Interviewer: The target is dephospho-CoA kinase from Chlorobium chlorochromatii: MESKLPLLVGVTGGLGSGKSMVCRYLASMGCALFEADVVAKELQVRDSKVIEGITALFGKEVYSYNPKGELQLNRKDIAQVVFSNQEKLGALNRLIHPRVAVAFQQACDNAARSNVAILVKEAAILFESGAHAGLDVVVVVQAATELRVERAVQKGLGTREEILRRLAVQWAPEKLAALADVVIDNNGTPEALYEKTKQLYEQLLQQAMLRR

The starting minibinder is: MSEAEAAVSFLVELMFSNFQDNGDIDEFLKYYRQVKKLFPDDENSSPLKALDEMYENIEKYKKKQ

A model of the two together, with the target as the first chain:
């Protein structure tokens, strides 16, 4: 029983673009999904070695429990320390970065063992962080700014002004589109996005099979 | 990717995540200045260029307000 490495596909997009919907559609069609931002945050509050390391570096008071009893990390306190202490910055990076890399490699290995042809890496900032390195295909999901704002407000993510402020930090959609291998416009209905995602999936699957 | 580039990439992700949580422009700008002080010899590195662009975008946003 020979396993083939999956095609590695990155999916990114700005707040309100619909990148998560594209990823859910791809998963429903048979892709494996690696939610990079979620994995990184989960390690910080669920991985015992990471929790021990952070406690040793910053003290146990950076951790607390929310009203639901879930462990939380005070990332603001950590940021204040690491932006002025290169030794602790290096130690924190060496604690987290290899574990995220191991988690991604495990996702690749699991996809290969299960004969899944495509592994999707979802991240909010893929090009900006350099996380696109080593991926076979990068997909940018984009939408008109006003639609992105409306969608984010309707989801309760903030006021129009708060949403516009969060959008401002990201690279311009034009720059992301120029760097991408594939661009999906999400200016229409969820059904239209599904059809575009289905066409994307068929192209990715063909590419995955041709290199085999 | 050098150790310095990896450290800056980590800081970019941290700054972005914090900014998405709170939208605090003054905090973002403060950390941007600190990163520039920590890595003065890496001005042309890919992660620092990415951060410089995020900074410029926030400055443009402020001017429109």

Designer: All structures and binding outcomes here are computed predictions, not measurements.

Interviewer: If you tried Y31L and N44D in the binder, what would you anticipate?

Designer: A predicted decline in binding, so the starting design remains the parent. Binder Tyr31 rests against target Ala79 and Phe83, while leucine reaches only Phe83. Position 44 makes no lasting contact either way, so the shorter reach is the likelier cause.

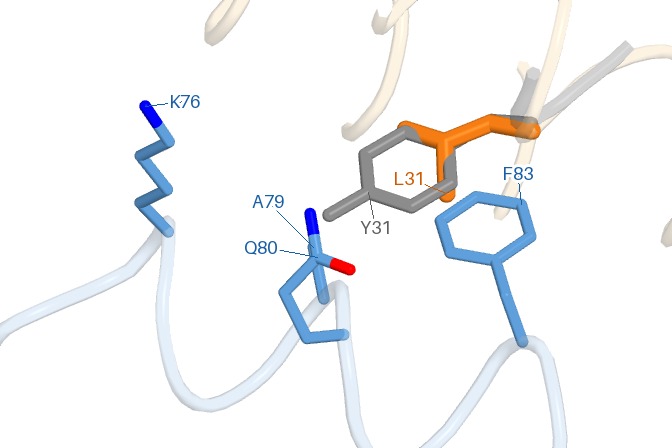
Y31L beside target Lys76, Ala79, Gln80 and Phe83, with the old side chain gray, the new one orange and target residues blue. In every panel, a dashed line is a polar contact in that particular model; the description keeps to bonds found in a majority of the models.

Interviewer: Tell me whether D21G, Y31L and Y61H together affect binding.

Designer: They seem to: predicted binding weakens sharply. In the parent, Asp21 grazes target Arg166, Tyr31 meets Ala79 and Phe83, and Tyr61 lies against Arg165 and Ala168. The mutant cannot be placed reliably on the target, leaving no new contacts to interpret.

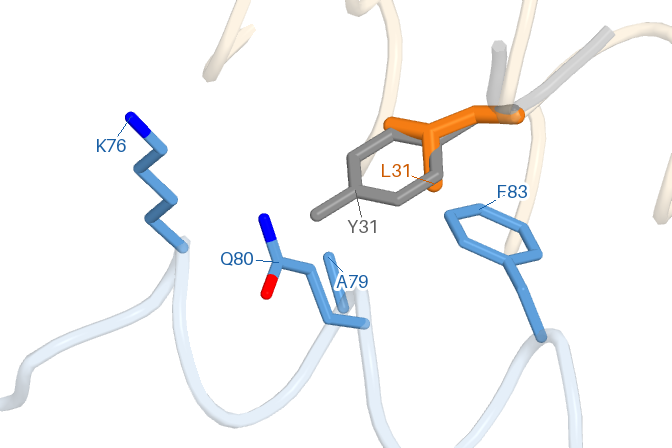
Y31L with target Lys76, Ala79, Gln80 and Phe83.

Interviewer: Rate S9V with L14I as positive, negative or null for affinity.

Designer: Negative, by prediction. Binder position 9 only brushes target Ser129 either way, while position 14 shifts from target Ala79 to Phe83. Binder Ala50 also loses its backbone hydrogen bond to target Trp171. Both new residues are beta-branched, which helices tend to disfavor, but their effects aren't separable here.

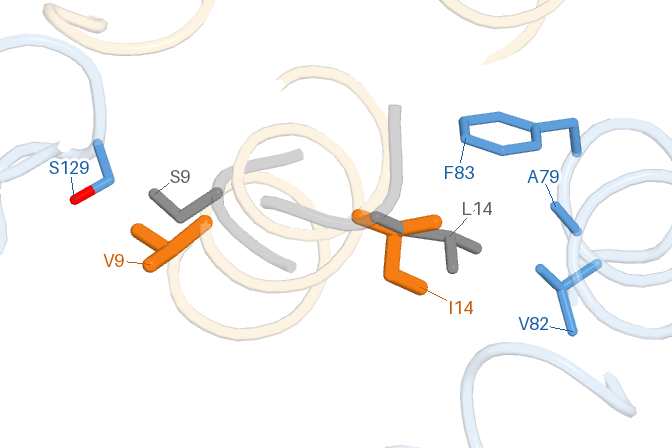
L14I and S9V with target Ala79, Val82, Phe83 and Ser129.

Interviewer: True or false: F10S would cost the binder some binding.

Designer: True, predicted binding drops. Phe10, in the binder's first helix, nestles among target Leu89, Leu92, Asn93 and Ile96. Serine offers just a hydrogen bond to Asn93, probably poor compensation for uncovering a largely hydrophobic patch.

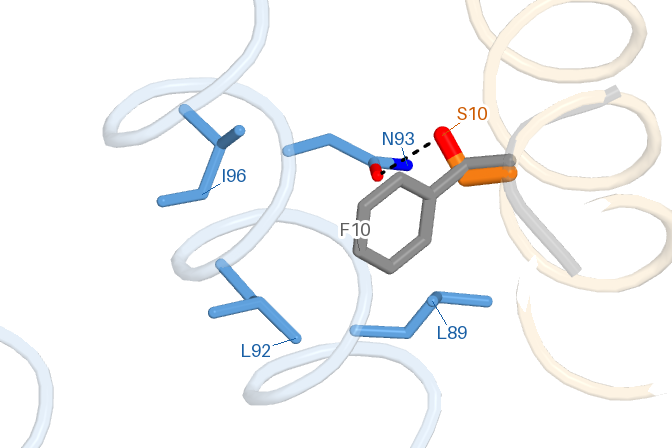
F10S with target Leu89, Leu92, Asn93 and Ile96.

Interviewer: Briefly: L11F, E13F and Y61F, and binding?

Designer: They impair it severely in the prediction. Binder Phe11 adds target Val82, Phe61 adds Leu164, and Phe13 leaves Ser129 for Asp37 and Ala40. Meanwhile, binder Phe10 loses target Leu89, suggesting that the added bulk disturbs the existing fit.

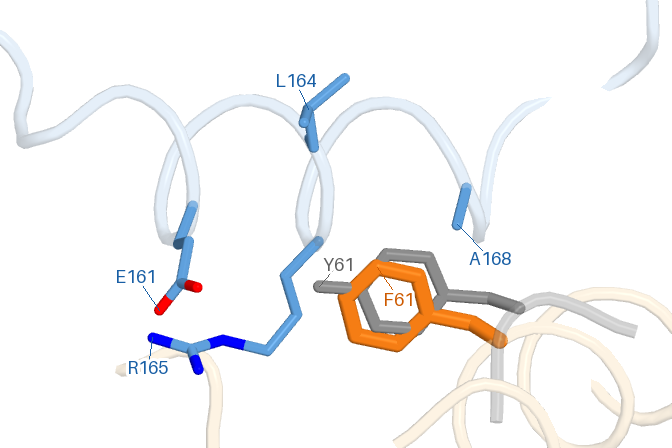
Y61F with target Glu161, Leu164, Arg165 and Ala168.

Interviewer: Does the mutant with A6E and A50S hold the target more tightly?

Designer: It is predicted to, and it becomes the parent. Binder Ala6 hardly reaches target Asn93, whereas glutamate lies against His97. In the binder's third helix, Ser50 stays against target Glu128 and Trp171, trading a backbone hydrogen bond with Trp171 for a bond to Glu128's backbone. Either mutation could supply the gain.

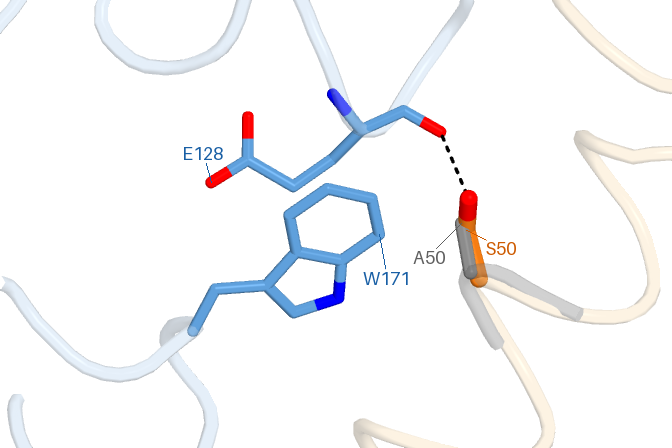
A50S with target Glu128 and Trp171.

Interviewer: What would you anticipate from E27Y?

Designer: A large decline in predicted binding. Glu27, in the binder's second helix, skims target Lys76. Tyrosine leans on that lysine but gives up the complementary charge, which may matter. Contacts also shift elsewhere, with binder Phe16 leaving target Val169 and Gln170 and picking up Glu128.

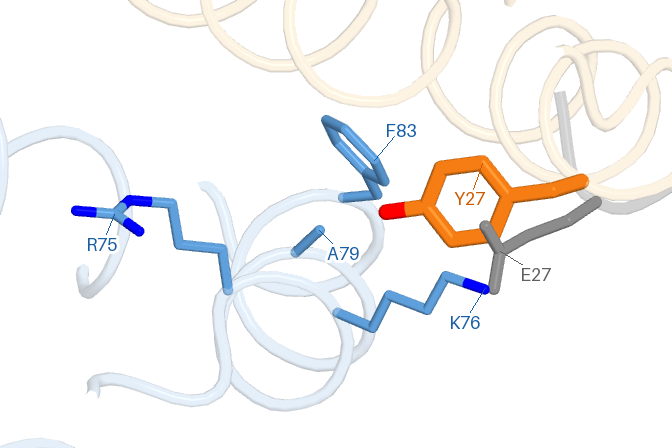
E27Y with target Arg75, Lys76, Ala79 and Phe83.

Interviewer: Tell me whether L11F alone affects binding.

Designer: It seems to: modelled binding weakens. Binder Leu11 touches target Phe83 and Leu89, and phenylalanine keeps both while adding Val82. The contacts don't explain the loss, though the ring may be too bulky here.

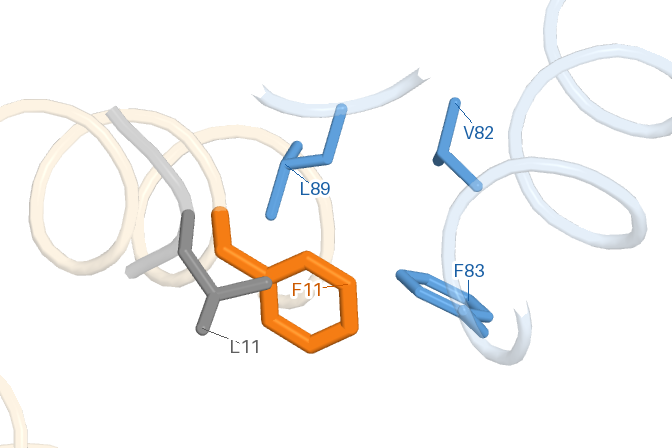
L11F with target Val82, Phe83 and Leu89.

Interviewer: Positive, negative or null for affinity: S50D, N57T and I58Y?

Designer: Strongly negative in the prediction, with no dependable bound arrangement. The parent's Ser50 and Asn57 hydrogen-bond to the target backbone at Glu128 and Gln170, and its Ile58 meets target Val169. Aspartate might repel Glu128 and tyrosine might crowd Val169, but that is conjecture.

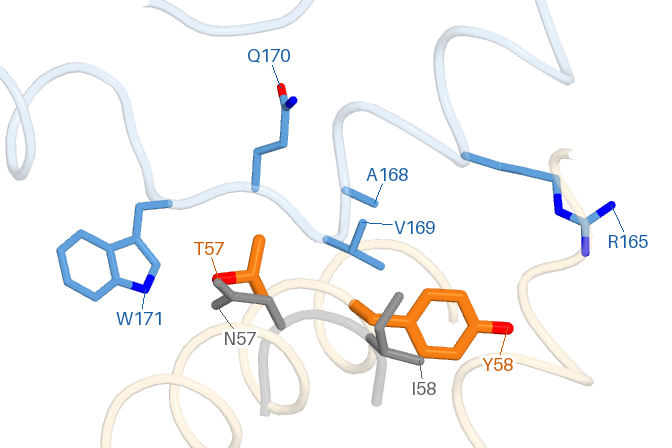
I58Y and N57T with target Arg165, Ala168, Val169, Gln170 and Trp171.

Interviewer: True or false: F10W with F39L would cost some binding.

Designer: True, computed binding falls. Binder Trp10 keeps target Leu89 and Leu92 but loses Asn93 and Ile96. In a binder loop, Leu39 gives up target Leu89 and only grazes Gln86. Both changes plausibly leave this patch less well covered.

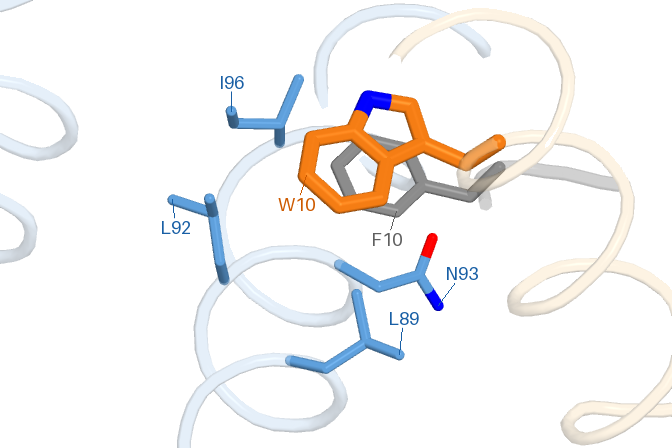
F10W with target Leu89, Leu92, Asn93 and Ile96.

Interviewer: In brief, what do E13M and N22R do to binding?

Designer: They are predicted to impair it greatly. Binder Met13 loses glutamate's hydrogen bond to target Ser129. Binder position 22, previously without a stable contact, now sets arginine against target Lys76, where the two positive charges probably repel.

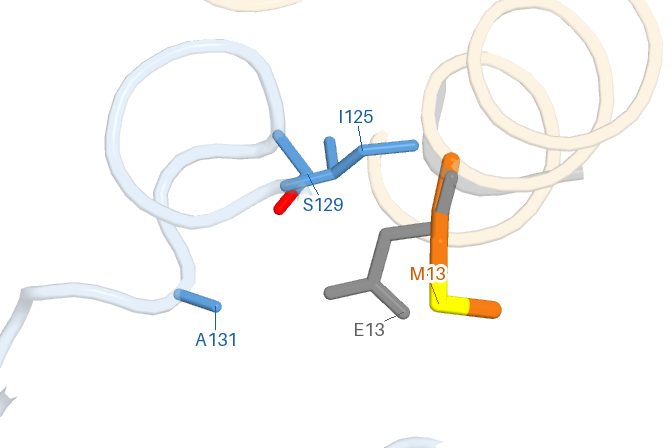
E13M with target Ile125, Ser129 and Ala131.

Interviewer: Does the mutant with E13H, N18L and L38M grip more tightly?

Designer: Yes, by prediction, and all three carry forward. Binder His13 loses the hydrogen bond to target Ser129 but rests against it and Ile125. Binder Leu18 lies along target Arg75 and Lys76, whose long hydrocarbon stems may suit it better than asparagine. Binder Met38 reaches target Phe83, and binder Ser17 gains a hydrogen bond to target Arg75. No single mutation can take the credit.

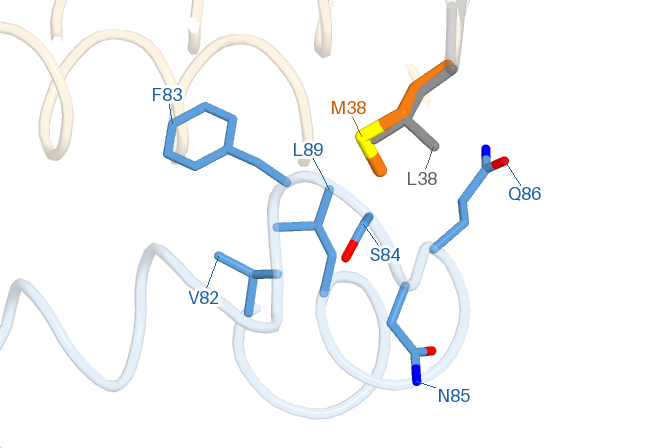
L38M with target Val82, Phe83, Ser84, Asn85, Gln86 and Leu89.

Interviewer: If you tried F16Y, what would you expect?

Designer: Essentially no change in predicted binding, so the parent keeps Phe16. Either ring sits among target Ala124, Ile125, Val169 and Gln170. Tyrosine adds a hydrogen bond to Gln170, which may merely repay the cost of taking its hydroxyl out of water.

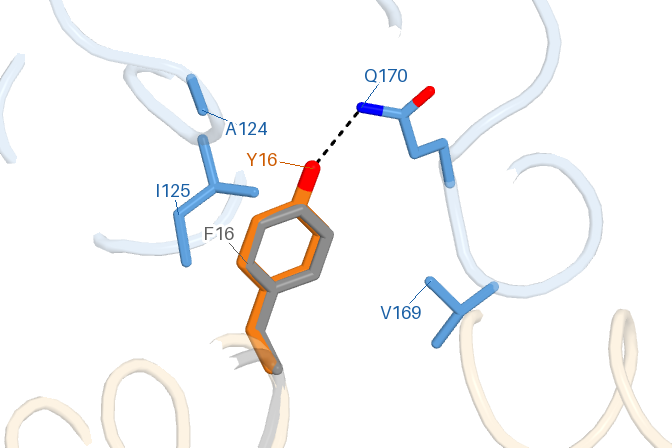
F16Y with target Ala124, Ile125, Val169 and Gln170.

Interviewer: Does L14I by itself affect binding?

Designer: It doesn't appear to in the prediction, and the parent stands. Binder Leu14 touches target Ala79 and Phe83, and isoleucine only Phe83, while binder Phe10 regains target Asn93. Beta-branching here seems tolerable, which casts suspicion on S9V in the earlier pair, although that parent differs.

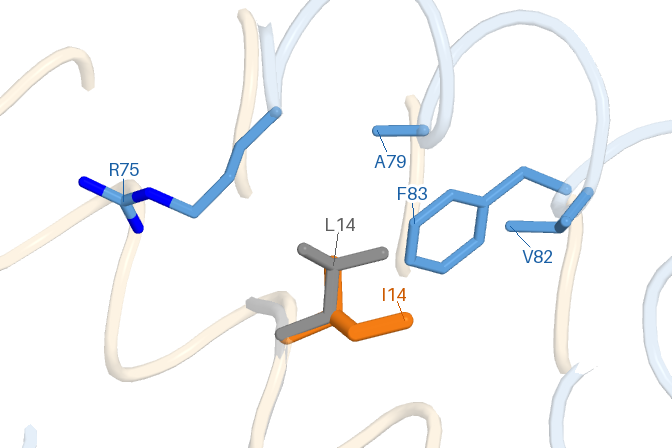
L14I with target Arg75, Ala79, Val82 and Phe83.

Interviewer: How would you rate F19T with E27D for affinity?

Designer: Very negative, as modelled. Binder Phe19 spans target Arg165 and Val169, whereas threonine reaches only Val169. Binder Asp27 preserves the salt bridge that Glu27 makes with target Lys76 in this parent, so losing the ring is the more plausible cause.

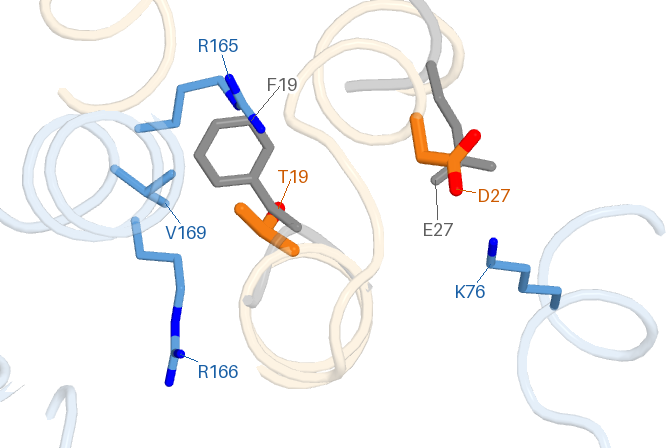
F19T and E27D with target Lys76, Arg165, Arg166 and Val169.

Interviewer: True or false: M15V with E53K would cost some binding.

Designer: True, a loss is predicted. Binder position 15 touches target Phe83 either way. Binder Lys53 stays against target Trp171 but forfeits glutamate's salt bridge to Lys175, making the charge reversal the likelier explanation.

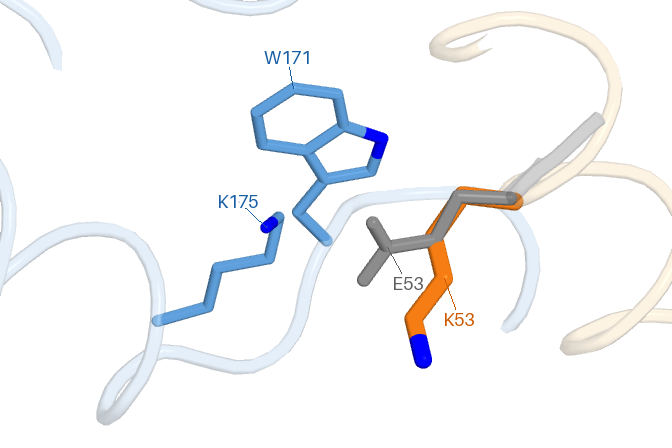
E53K with target Trp171 and Lys175.

Interviewer: Briefly: L11A and binding?

Designer: It improves predicted binding, and this mutant becomes the parent. Like leucine, alanine touches target Phe83 and Leu89. Binder Phe10 regains target Asn93, and binder Phe19 and Asp21 gain contact with target Arg166. Since phenylalanine here fares worse than leucine, a small side chain may let the helix settle more snugly.

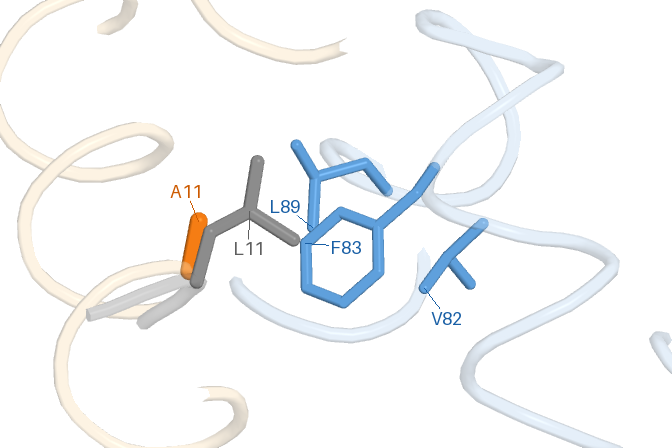
L11A with target Val82, Phe83 and Leu89.

Interviewer: Does the mutant with F16Y and Y31L hold on more tightly?

Designer: Seemingly not; its predicted grip loosens. Binder Tyr16 hydrogen-bonds to target Gln170 but loses Ala124, and binder Leu31 again loses target Ala79. F16Y alone is neutral in the previous parent, so Y31L is the stronger suspect.

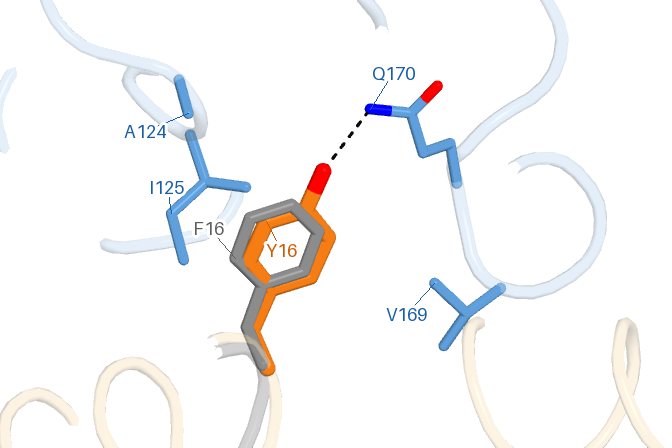
F16Y with target Ala124, Ile125, Val169 and Gln170.

Interviewer: Which design comes out best overall?

Designer: The one carrying A6E, L11A, E13H, N18L, L38M and A50S, with a confidently modelled interface and far better predicted binding than the start: MSEAEEAVSFAVHLMFSLFQDNGDIDEFLKYYRQVKKMFPDDENSSPLKSLDEMYENIEKYKKKQ

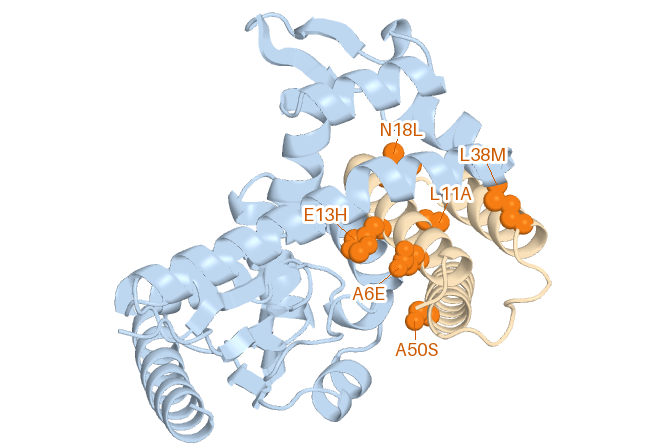
The whole final complex, with the target pale blue, the binder pale orange and side chains that differ from the start as orange spheres.

Interviewer: What does this target want from a binder?

Designer: The predictions favor closely fitted hydrophobic side chains on two patches. On one, binder Phe10 covers target Leu89, Leu92 and Ile96, while binder Leu14, Tyr31, Met38 and a small Ala11 gather around target Phe83. On the other, the binder's rings at 16 and 19 cover target Ile125, Arg165 and Val169.

Around these, they favor acidic binder residues at 27 and 53, facing target Lys76 and Lys175, and hydrogen bonds to the target backbone from binder Gln20, Ser50 and Asn57. The binder's Glu6, His13, Leu18, Met38 and Ser50 are favored as parts of combinations, with their individual worth unknown.

They disfavor serine at binder position 10, phenylalanine at 11 and tyrosine at 27. Less directly, they argue against removing the rings at 19 and 31 or placing positive charges at 22 and 53, near the target's lysines. An added contact or hydrogen bond does not by itself improve predicted binding.